User: How does a binder grip a patch of loop and helix rich in glycines and polar groups, where water competes for every hydrogen bond? The target is a glucosaminidase domain-containing protein from Streptococcus, and the binder is a nanobody.

Target: MKSIAPASQELAKAYGIKPSIIIAQASLESDFGRTLLARRYDNLFNSKALTGEAFIKLRDSNGQQVSYARYKSYQESISAYLAQLKAGQIGNSNSYRLFVANKNVNTLADVLQSSGFSTSKTYAKDLKSIIKTYQLTDYDK

Starting nanobody: EVQLVESGGGLVQTGDSLRLSCAASGSISSNDIFAWFRQAPGKQRELVARVYGNGLAIYADFAKVRFTISRDTAKQTVYLQMSSLRPEDTAVYYCAVDTRSGSYWGQGTQVTVSS

Computed backbone of the complex, before any changes:
Amino acid sequence: MKSIAPASQELAKAYGIKPSIIIAQASLESDFGRTLLARRYDNLFNSKALTGEAFIKLRDSNGQQVSYARYKSYQESISAYLAQLKAGQIGNSNSYRLFVANKNVNTLADVLQSSGFSTSKTYAKDLKSIIKTYQLTDYDK
Amino acid sequence: EVQLVESGGGLVQTGDSLRLSCAASGSISSNDIFAWFRQAPGKQRELVARVYGNGLAIYADFAKVRFTISRDTAKQTVYLQMSSLRPEDTAVYYCAVDTRSGSYWGQGTQVTVSS
């Protein structure tokens, strides 16, 4: 069984980001690896395919056909997510700085919610719950 | 609508350097994602490099030492600096962009590296 936590740790640290928040986001977005995209295509963040990337066309919750990226590993999915985050493609132009600047991941979860990272009103609560339940700050060391 | 025009290709010798340019026109956002691809005769097209709006770049393994992708947002131009060229780099090089309205490709520029 593939594991999100080991796949995330080295990559997040290379971007100056605490692995715990990335592991929590990936777990939340992929239902802990149980979504079709995660199980079959190693896509942890429901990322859309860029030009030249391998893809699978699936219908989203609104019935629209979307080209989702197909990855060969969780590491590729996480690497693509982190690169896009640093590039300002995820959230807004300040989002990457929030990940790097915040030393407390619970504070970061609150900031991500207030900055509109998700429309879910429970986004920060869900992230914090995952981090606490699975002791994900152990990966930040 | 977006149009991409590549330039800078040509015939060079092994060991030479070459700089490719991709001029973009139309509705380009600073967040749009540019890439260079190449296609050698009889082979599938492959990614060379990708550059994001803030200048962050990723490279294929064969390119990460010898090639550099860069972007001049003010000129809406993307470059591929190629150094230490080898005959296996012979290919048609294509510029591409991913925008919110869709993906667009240029017509390509030929690079031929003689031994």
């Amino acid at each position: 069984m593939k594991s999100i936590a080991p796949a995330s740790q080295e990559l997040a640290k290379a971007y100056g980001i605490k692995p715990s928040i990335i592991i929590a986001q990936a777990s939340l977005e992929s239902d802990f690896g149980r979504t079709l995209l995660a199980r079959r295509y190693d896509n942890l963040f429901n990322s859309k395919a860029l030009t030249g990337e391998a893809f699978i066309k699936l219908r989203d919750s609104n019935g629209q056909q979307v080209s989702y990226a197909r990855y060969k590993s969780y590491q590729e999915s996480i690497s693509a997510y982190l690169a896009q985050l640093k590039a300002g493609q995820i959230g807004n132009s300040n989002s990457y700085r929030l990940f790097v600047a915040n030393k407390n991941v619970n504070t970061l979860a609150d900031v991500l919610q207030s900055s509109g990272f998700s429309t879910s009103k429970t986004y920060a609560k869900d992230l914090k719950s995952i981090i606490k339940t699975y002791q994900l700050t152990d990966y930040d060391k | 609508e977006v149009q991409l025009v590549e330039s800078g290709g040509g015939l060079v010798q092994t060991g030479d350097s070459l700089r490719l340019s991709c001029a973009a026109s139309g509705s380009i956002s600073s967040n749009d994602i540019f890439a260079w691809f190449r296609q050698a005769p009889g082979k599938q097209r492959e990614l060379v490099a990708r550059v994001y709006g803030n200048g962050l770049a990723i490279y294929a393994d064969f390119a990460k030492v010898r090639f550099t992708i860069s972007r001049d947002t003010a000129k809406q131009t993307v470059y591929l600096q190629m150094s230490s060229l080898r005959p296996e780099d012979t290919a048609v090089y294509y510029c591409a962009v991913d925008t919110r309205s869709g993906s667009y490709w240029g017509q390509g520029t030929q690079v031929t590296v003689s031994s």

Reply: Generally, by fitting closely and giving each buried polar group a partner. The structures and binding effects here are a computer model's reasonable guesses, not measurements. Numbering runs sequentially along each chain, without an antibody scheme. Each round makes replacements in the baseline, the best nanobody so far.

User: The starting design has no reliable placement on the target, so its contacts are unknown. Would Ile33Met/Ser103Arg, in the binding loops CDR1 and CDR3, hurt its grip?

Reply: Yes, predicted binding weakens, so the baseline stays. The variant cannot be placed reliably either, which leaves the loss unexplained.

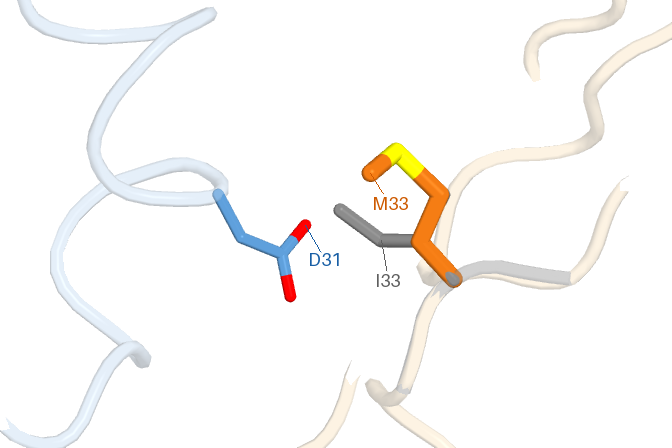
Ile33Met near target Asp31, with the old binder laid onto the variant's pose; old side chains are gray, new ones orange and target residues blue. The close-ups each come from a single predicted structure, whose polar contacts are dashed; a bond that most other predictions lack is treated as absent in the text.

User: Give me a call on Ser101Gly, at a CDR3 serine whose contacts are also unknown: keep, cut, or indifferent?

Reply: Indifferent; computed binding is about flat, and serine stays. The glycine makes no lasting contact with the target, which may be why it matters little.

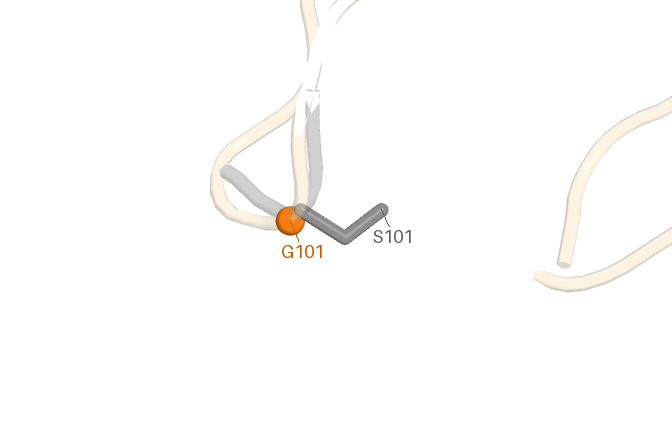
Ser101Gly, with no target residue close enough to draw.

User: After Asn31Thr/Gly102Asp, in CDR1 and CDR3, again without known contacts, does the nanobody bind more or less avidly?

Reply: More avidly, the prediction suggests, and this becomes the baseline. Thr31 brushes target Gly88 and Gln89, while Asp102 finds no consistent partner. This round alone cannot assign the credit to either.

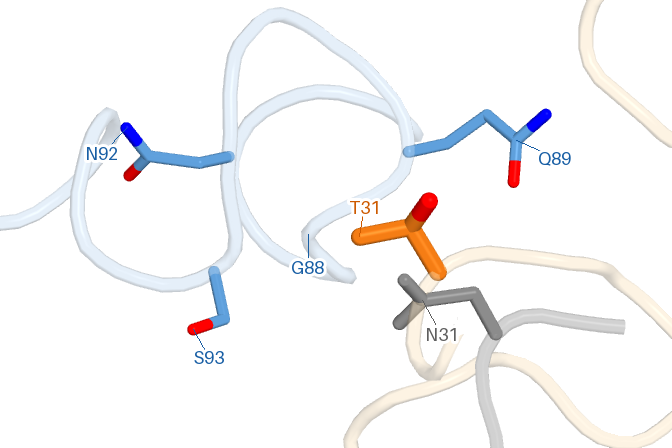
Asn31Thr with target Gly88, Gln89, Asn92 and Ser93.

User: Ala96 in CDR3 rests against target Thr51. Is binding better after Ala96Tyr, or not?

Reply: Not. It is predicted to be worse, so alanine stays. The nanobody loses its defined placement, probably because an aromatic ring cannot fit where a methyl group meets the target loop.

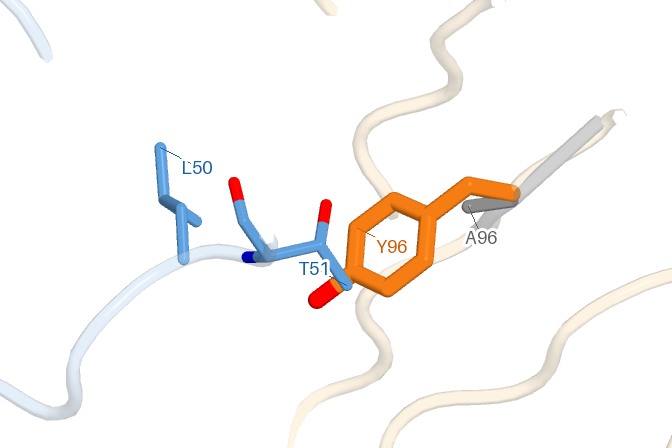
Ala96Tyr laid onto the earlier pose, with target Leu50 and Thr51.

User: Ser103 in CDR3 grazes target Thr51. If Ser103Asp were made, would binding suffer?

Reply: Yes, modelled binding suffers badly, and serine stays. No dependable pose emerges. A charge may be costly to strip of water beside this loop, which would also fit the earlier arginine variant, though that carried a second replacement.

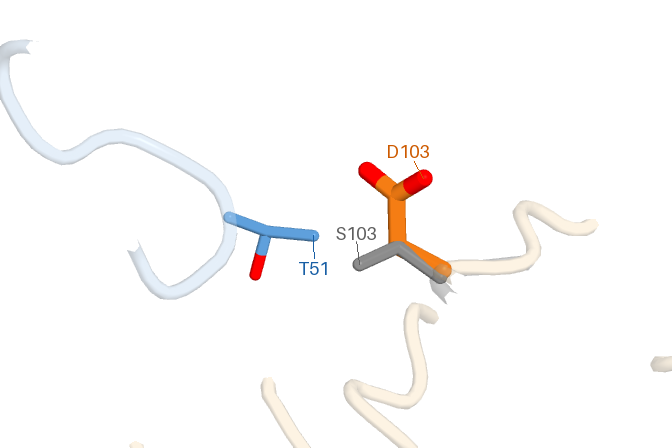
Ser103Asp laid onto the earlier pose, with target Thr51.

User: Arg50 in CDR2 lies against target Leu50 and hydrogen-bonds to the backbone and side chain of target Thr51. The binder's Ser101 has no regular partner. Would Arg50Gly/Ser101Thr hurt the grip?

Reply: Yes, it is expected to weaken binding greatly, and the pair is dropped. The pose becomes uncertain. Losing arginine's reach and hydrogen-bond donors is a plausible cause, but neither replacement is tested alone.

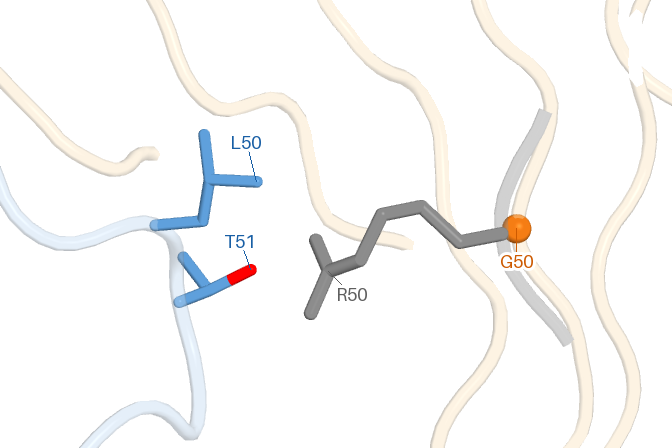
Arg50Gly laid onto the earlier pose, with target Leu50 and Thr51.

User: Asp98 in CDR3 sits against target Leu50 and Thr51, hydrogen-bonding to the latter's backbone and side chain. Your call on Asp98Glu: keep, cut, or indifferent?

Reply: Cut; predicted binding worsens. The variant has no trustworthy placement. Glutamate keeps the charge but adds a methylene, so the carboxylate probably overshoots the spot where both bonds can form.

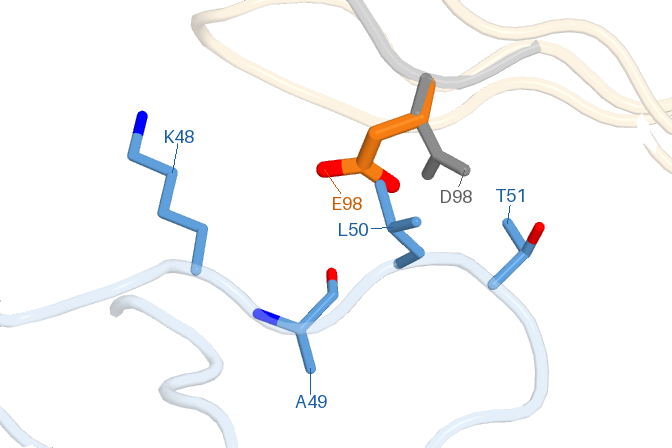
Asp98Glu laid onto the earlier pose, with target Lys48, Ala49, Leu50 and Thr51.

User: Ala57 in CDR2 makes no lasting target contact. After Ala57Thr, is binding more or less avid?

Reply: Apparently neither; computed binding looks about unchanged, so alanine stays. Threonine finds no partner either. The binder's Asn54 loses a hydrogen bond to the backbone of target Lys86, seemingly at little cost.

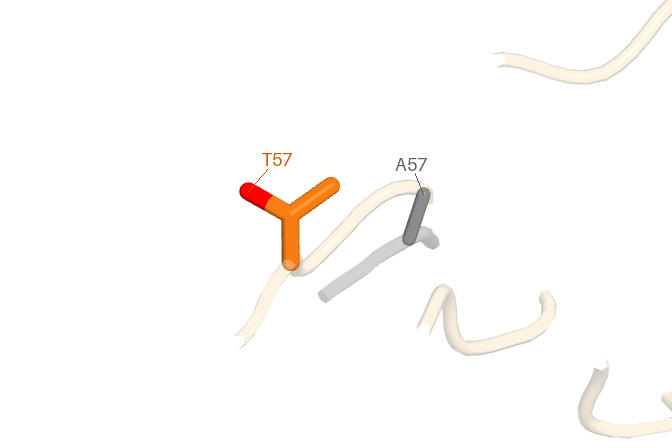
Ala57Thr, with no target residue within drawing range.

User: In the baseline, Asn54 of CDR2 makes that bond, leans on target Ala87 and shares a backbone-to-backbone hydrogen bond with it. Is binding better after Asn54Glu, or not?

Reply: Better, yes, by a large predicted margin, and this is the new baseline. Glu54 gives up those contacts and lies against target Lys86, whose positive charge plausibly attracts it. Elsewhere, Thr31 settles onto target Ala87, Tyr52 meets target Ala83, and the backbone of Asp98 bonds to target Gln89. The gain may therefore reflect better seating of all three binder loops.

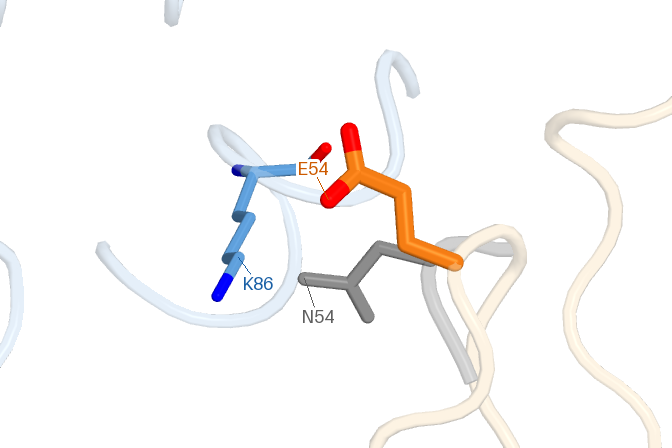
Asn54Glu with target Lys86, the old binder laid onto the variant's pose.

User: Val97 in CDR3 only skims target Thr51. If Val97Tyr were made, would binding suffer?

Reply: Yes, predicted binding suffers, so valine stays. Tyrosine still just skims that threonine. Ser103 gains a hydrogen bond to target Thr51 and Trp105 meets target Gly52, but Arg50 loses its bond to the target Thr51 side chain, Tyr52 leaves target Ala87, and Glu54 leaves target Lys86. The larger ring seems to shift the whole fit.

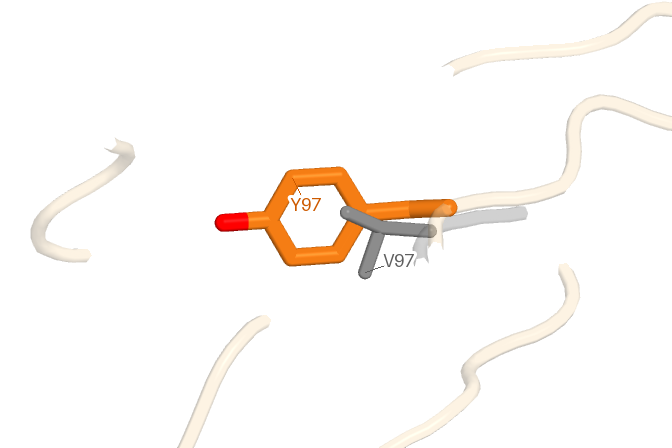
Val97Tyr, with no target residue near enough to show.

User: Back to Ala96, still resting on target Thr51. Is Ala96Thr a keep, a cut, or indifferent?

Reply: Cut; modelled binding worsens sharply. Thr96 keeps the contact, but the side chain of target Thr51 again trades its bond with the binder's Arg50 for one with Ser103. Together with the tyrosine result at position 96, this suggests that extra bulk here disturbs a close fit.

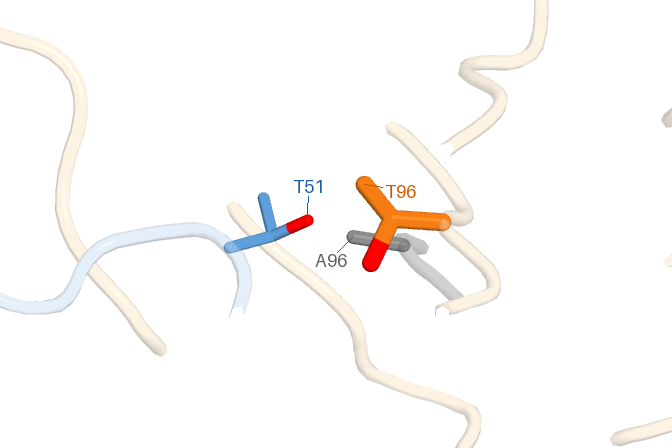
Ala96Thr with target Thr51.

User: Asp98 now holds target Leu50 and Thr51 while its backbone bonds to target Gln89. After Asp98Asn, does the nanobody bind more or less avidly?

Reply: Far less avidly, by the prediction, and aspartate stays. No reliable pose remains. Asparagine is nearly the same size, but it is neutral and swaps an acceptor oxygen for a donor group. With glutamate also disfavored, the site appears to need both aspartate's charge and its length.

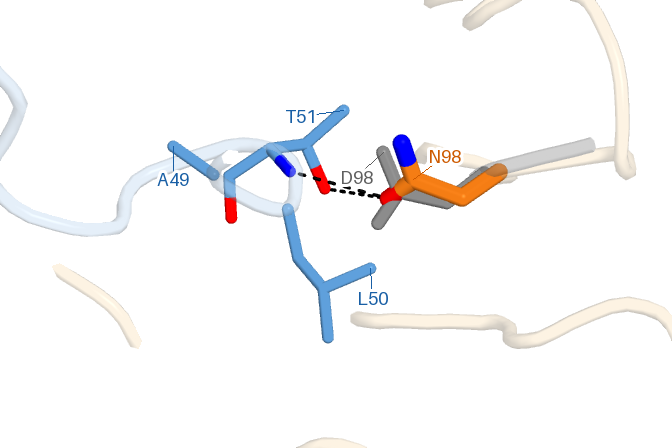
Asp98Asn with target Ala49, Leu50 and Thr51.

User: In CDR2, Gly53 lightly touches target Ala87, and Leu56 nestles against target Ala83. Is binding better after Gly53Ala/Leu56Met, or not?

Reply: Not. It is computed to be worse, and neither is kept. Ala53 retains the light touch, Met56 only grazes target Ala83, and Arg100 no longer lies against target Gln89. Looser packing may explain the loss, though either replacement could be responsible.

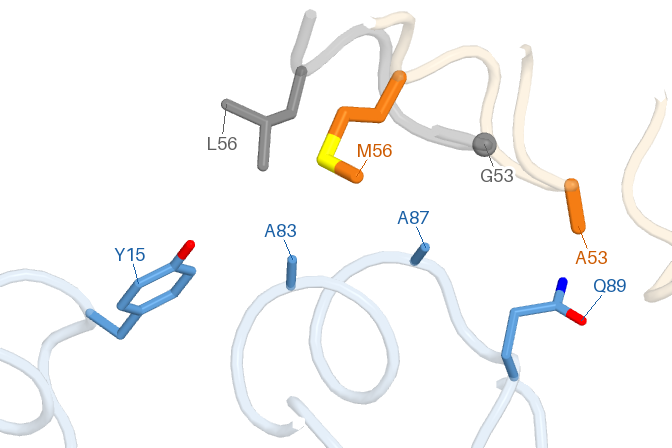
Gly53Ala/Leu56Met with target Tyr15, Ala83, Ala87 and Gln89.

User: Thr31 in CDR1 sits on target Ala87 and Gly88, with its backbone bonded to target Gln89. If Thr31Asn restored the starting residue, would binding suffer?

Reply: Yes, predicted binding suffers greatly, so threonine stays. Asn31 still sits on both residues, but the backbone bond is gone, and Arg100 loses its packing against target Gln89. This reversal isolates the value of Thr31 in the present baseline. Its short, branched side chain may hold the binder's backbone in position for that bond.

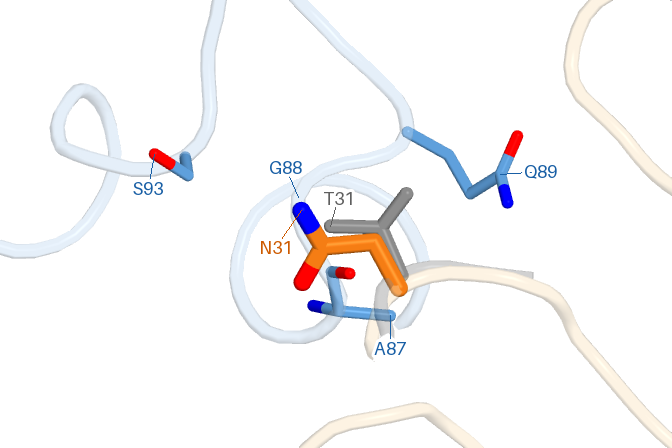
Thr31Asn with target Ala87, Gly88, Gln89 and Ser93.

User: Thr31 has those same contacts, while Arg100 in CDR3 lies along target Gln89 and hydrogen-bonds to the backbones of target Gly88 and Gly91. Would Thr31Gln/Arg100Tyr hurt the grip?

Reply: Yes, it is expected to weaken binding severely, and the baseline stands. The placement becomes unreliable. Tyrosine cannot bridge backbone carbonyls as arginine can, and glutamine may be too long for position 31, but their effects cannot be separated.

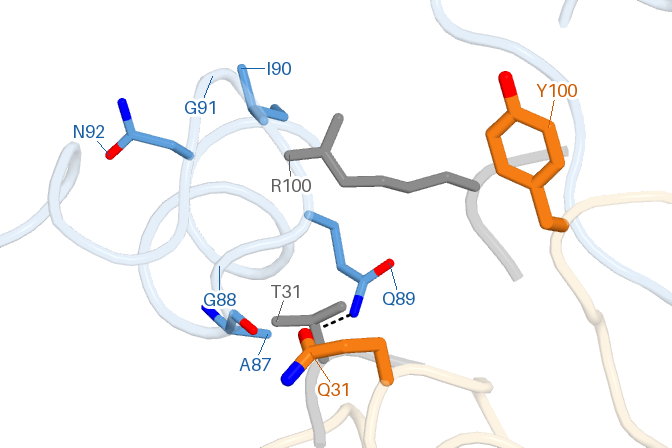
Thr31Gln/Arg100Tyr with target Ala87, Gly88, Gln89, Ile90, Gly91 and Asn92.

User: Leu56 contacts target Ala83, and Asp98 engages target Leu50, Thr51 and Gln89. Give me a call on Leu56Gln/Asp98Gly: keep, cut, or indifferent?

Reply: Cut; computed binding is much worse. There is no clear pose to inspect. Removing the carboxylate would fit the other losses at position 98, although a polar glutamine in place of leucine could add its own cost.

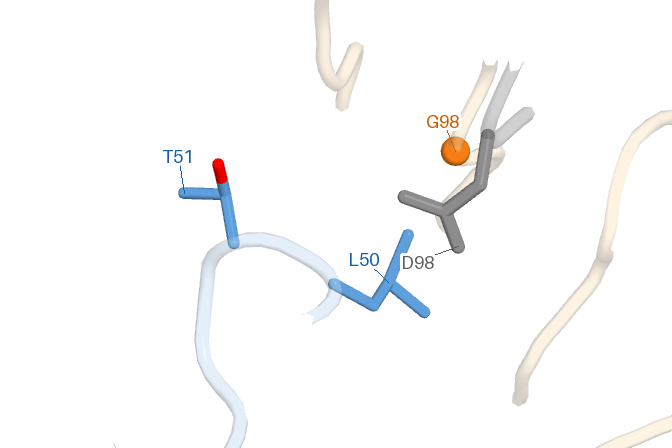
Asp98Gly with target Leu50 and Thr51.

User: Phe34 in CDR1 has no persistent contact with the target. After Phe34Tyr, is binding more or less avid?

Reply: More avid, the prediction suggests, and this becomes the baseline. Tyr34 has no persistent target contact either, so the contacts do not explain the gain.

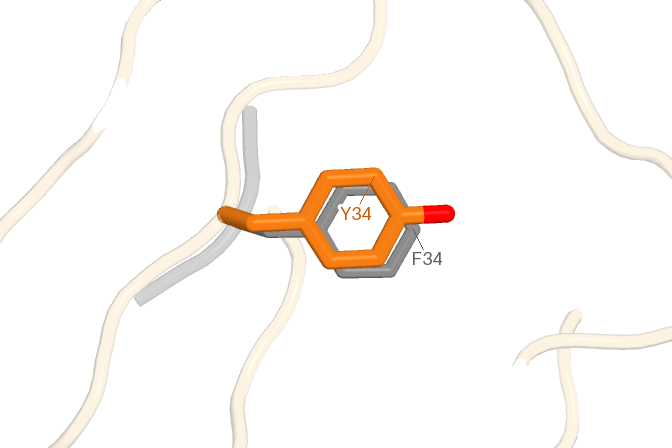
Phe34Tyr, with no target residue close enough to appear.

User: Which design comes out best overall?

Reply: The one carrying Asn31Thr/Phe34Tyr/Asn54Glu/Gly102Asp. It is predicted to bind far better than the start, with a confidently modelled interface.

Final nanobody: EVQLVESGGGLVQTGDSLRLSCAASGSISSTDIYAWFRQAPGKQRELVARVYGEGLAIYADFAKVRFTISRDTAKQTVYLQMSSLRPEDTAVYYCAVDTRSDSYWGQGTQVTVSS

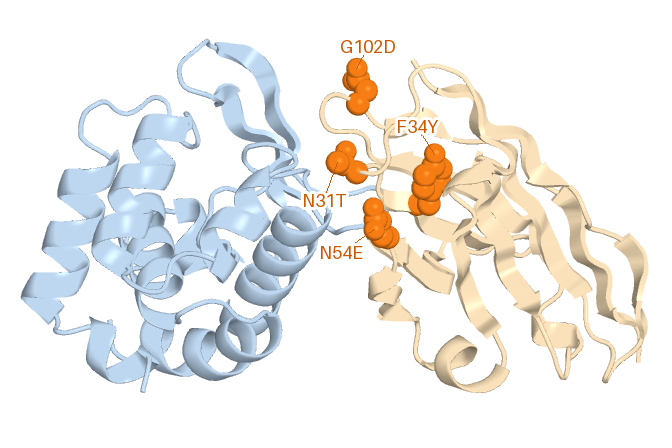
The whole final complex, with the target pale blue, the binder pale orange and the side chains that differ from the start as orange spheres.

User: What does this target want from a binder?

Reply: The predictions favor precise hydrogen bonding to two target loops. At target Leu50 and Thr51, the binder's Arg50 and Asp98 each bond to the threonine's backbone and side chain, while Phe37, Ala96 and Trp105 close around it. Position 98 favors a short, negatively charged side chain, and position 96 a very small one.

Along target Gly88 to Gly91, they favor a compact threonine at binder position 31. Ile33 rests on target Gln89, and Arg100 donates hydrogen bonds to the target's backbone, though neither this arginine nor Arg50 is replaced alone. The binder's Tyr52 spans target Leu50 and Ala83.

Outside that core, they favor glutamate at binder position 54, although its contact with target Lys86 is not among the final design's firm ones, and tyrosine at 34, for unclear reasons. Asp102 is carried along without separate evidence of benefit.

They disfavor extra bulk at binder positions 96 and 97, aspartate at 103, asparagine at 31, and lengthening or neutralizing Asp98. Around target Thr51, even a conservative replacement can cost much of the predicted binding.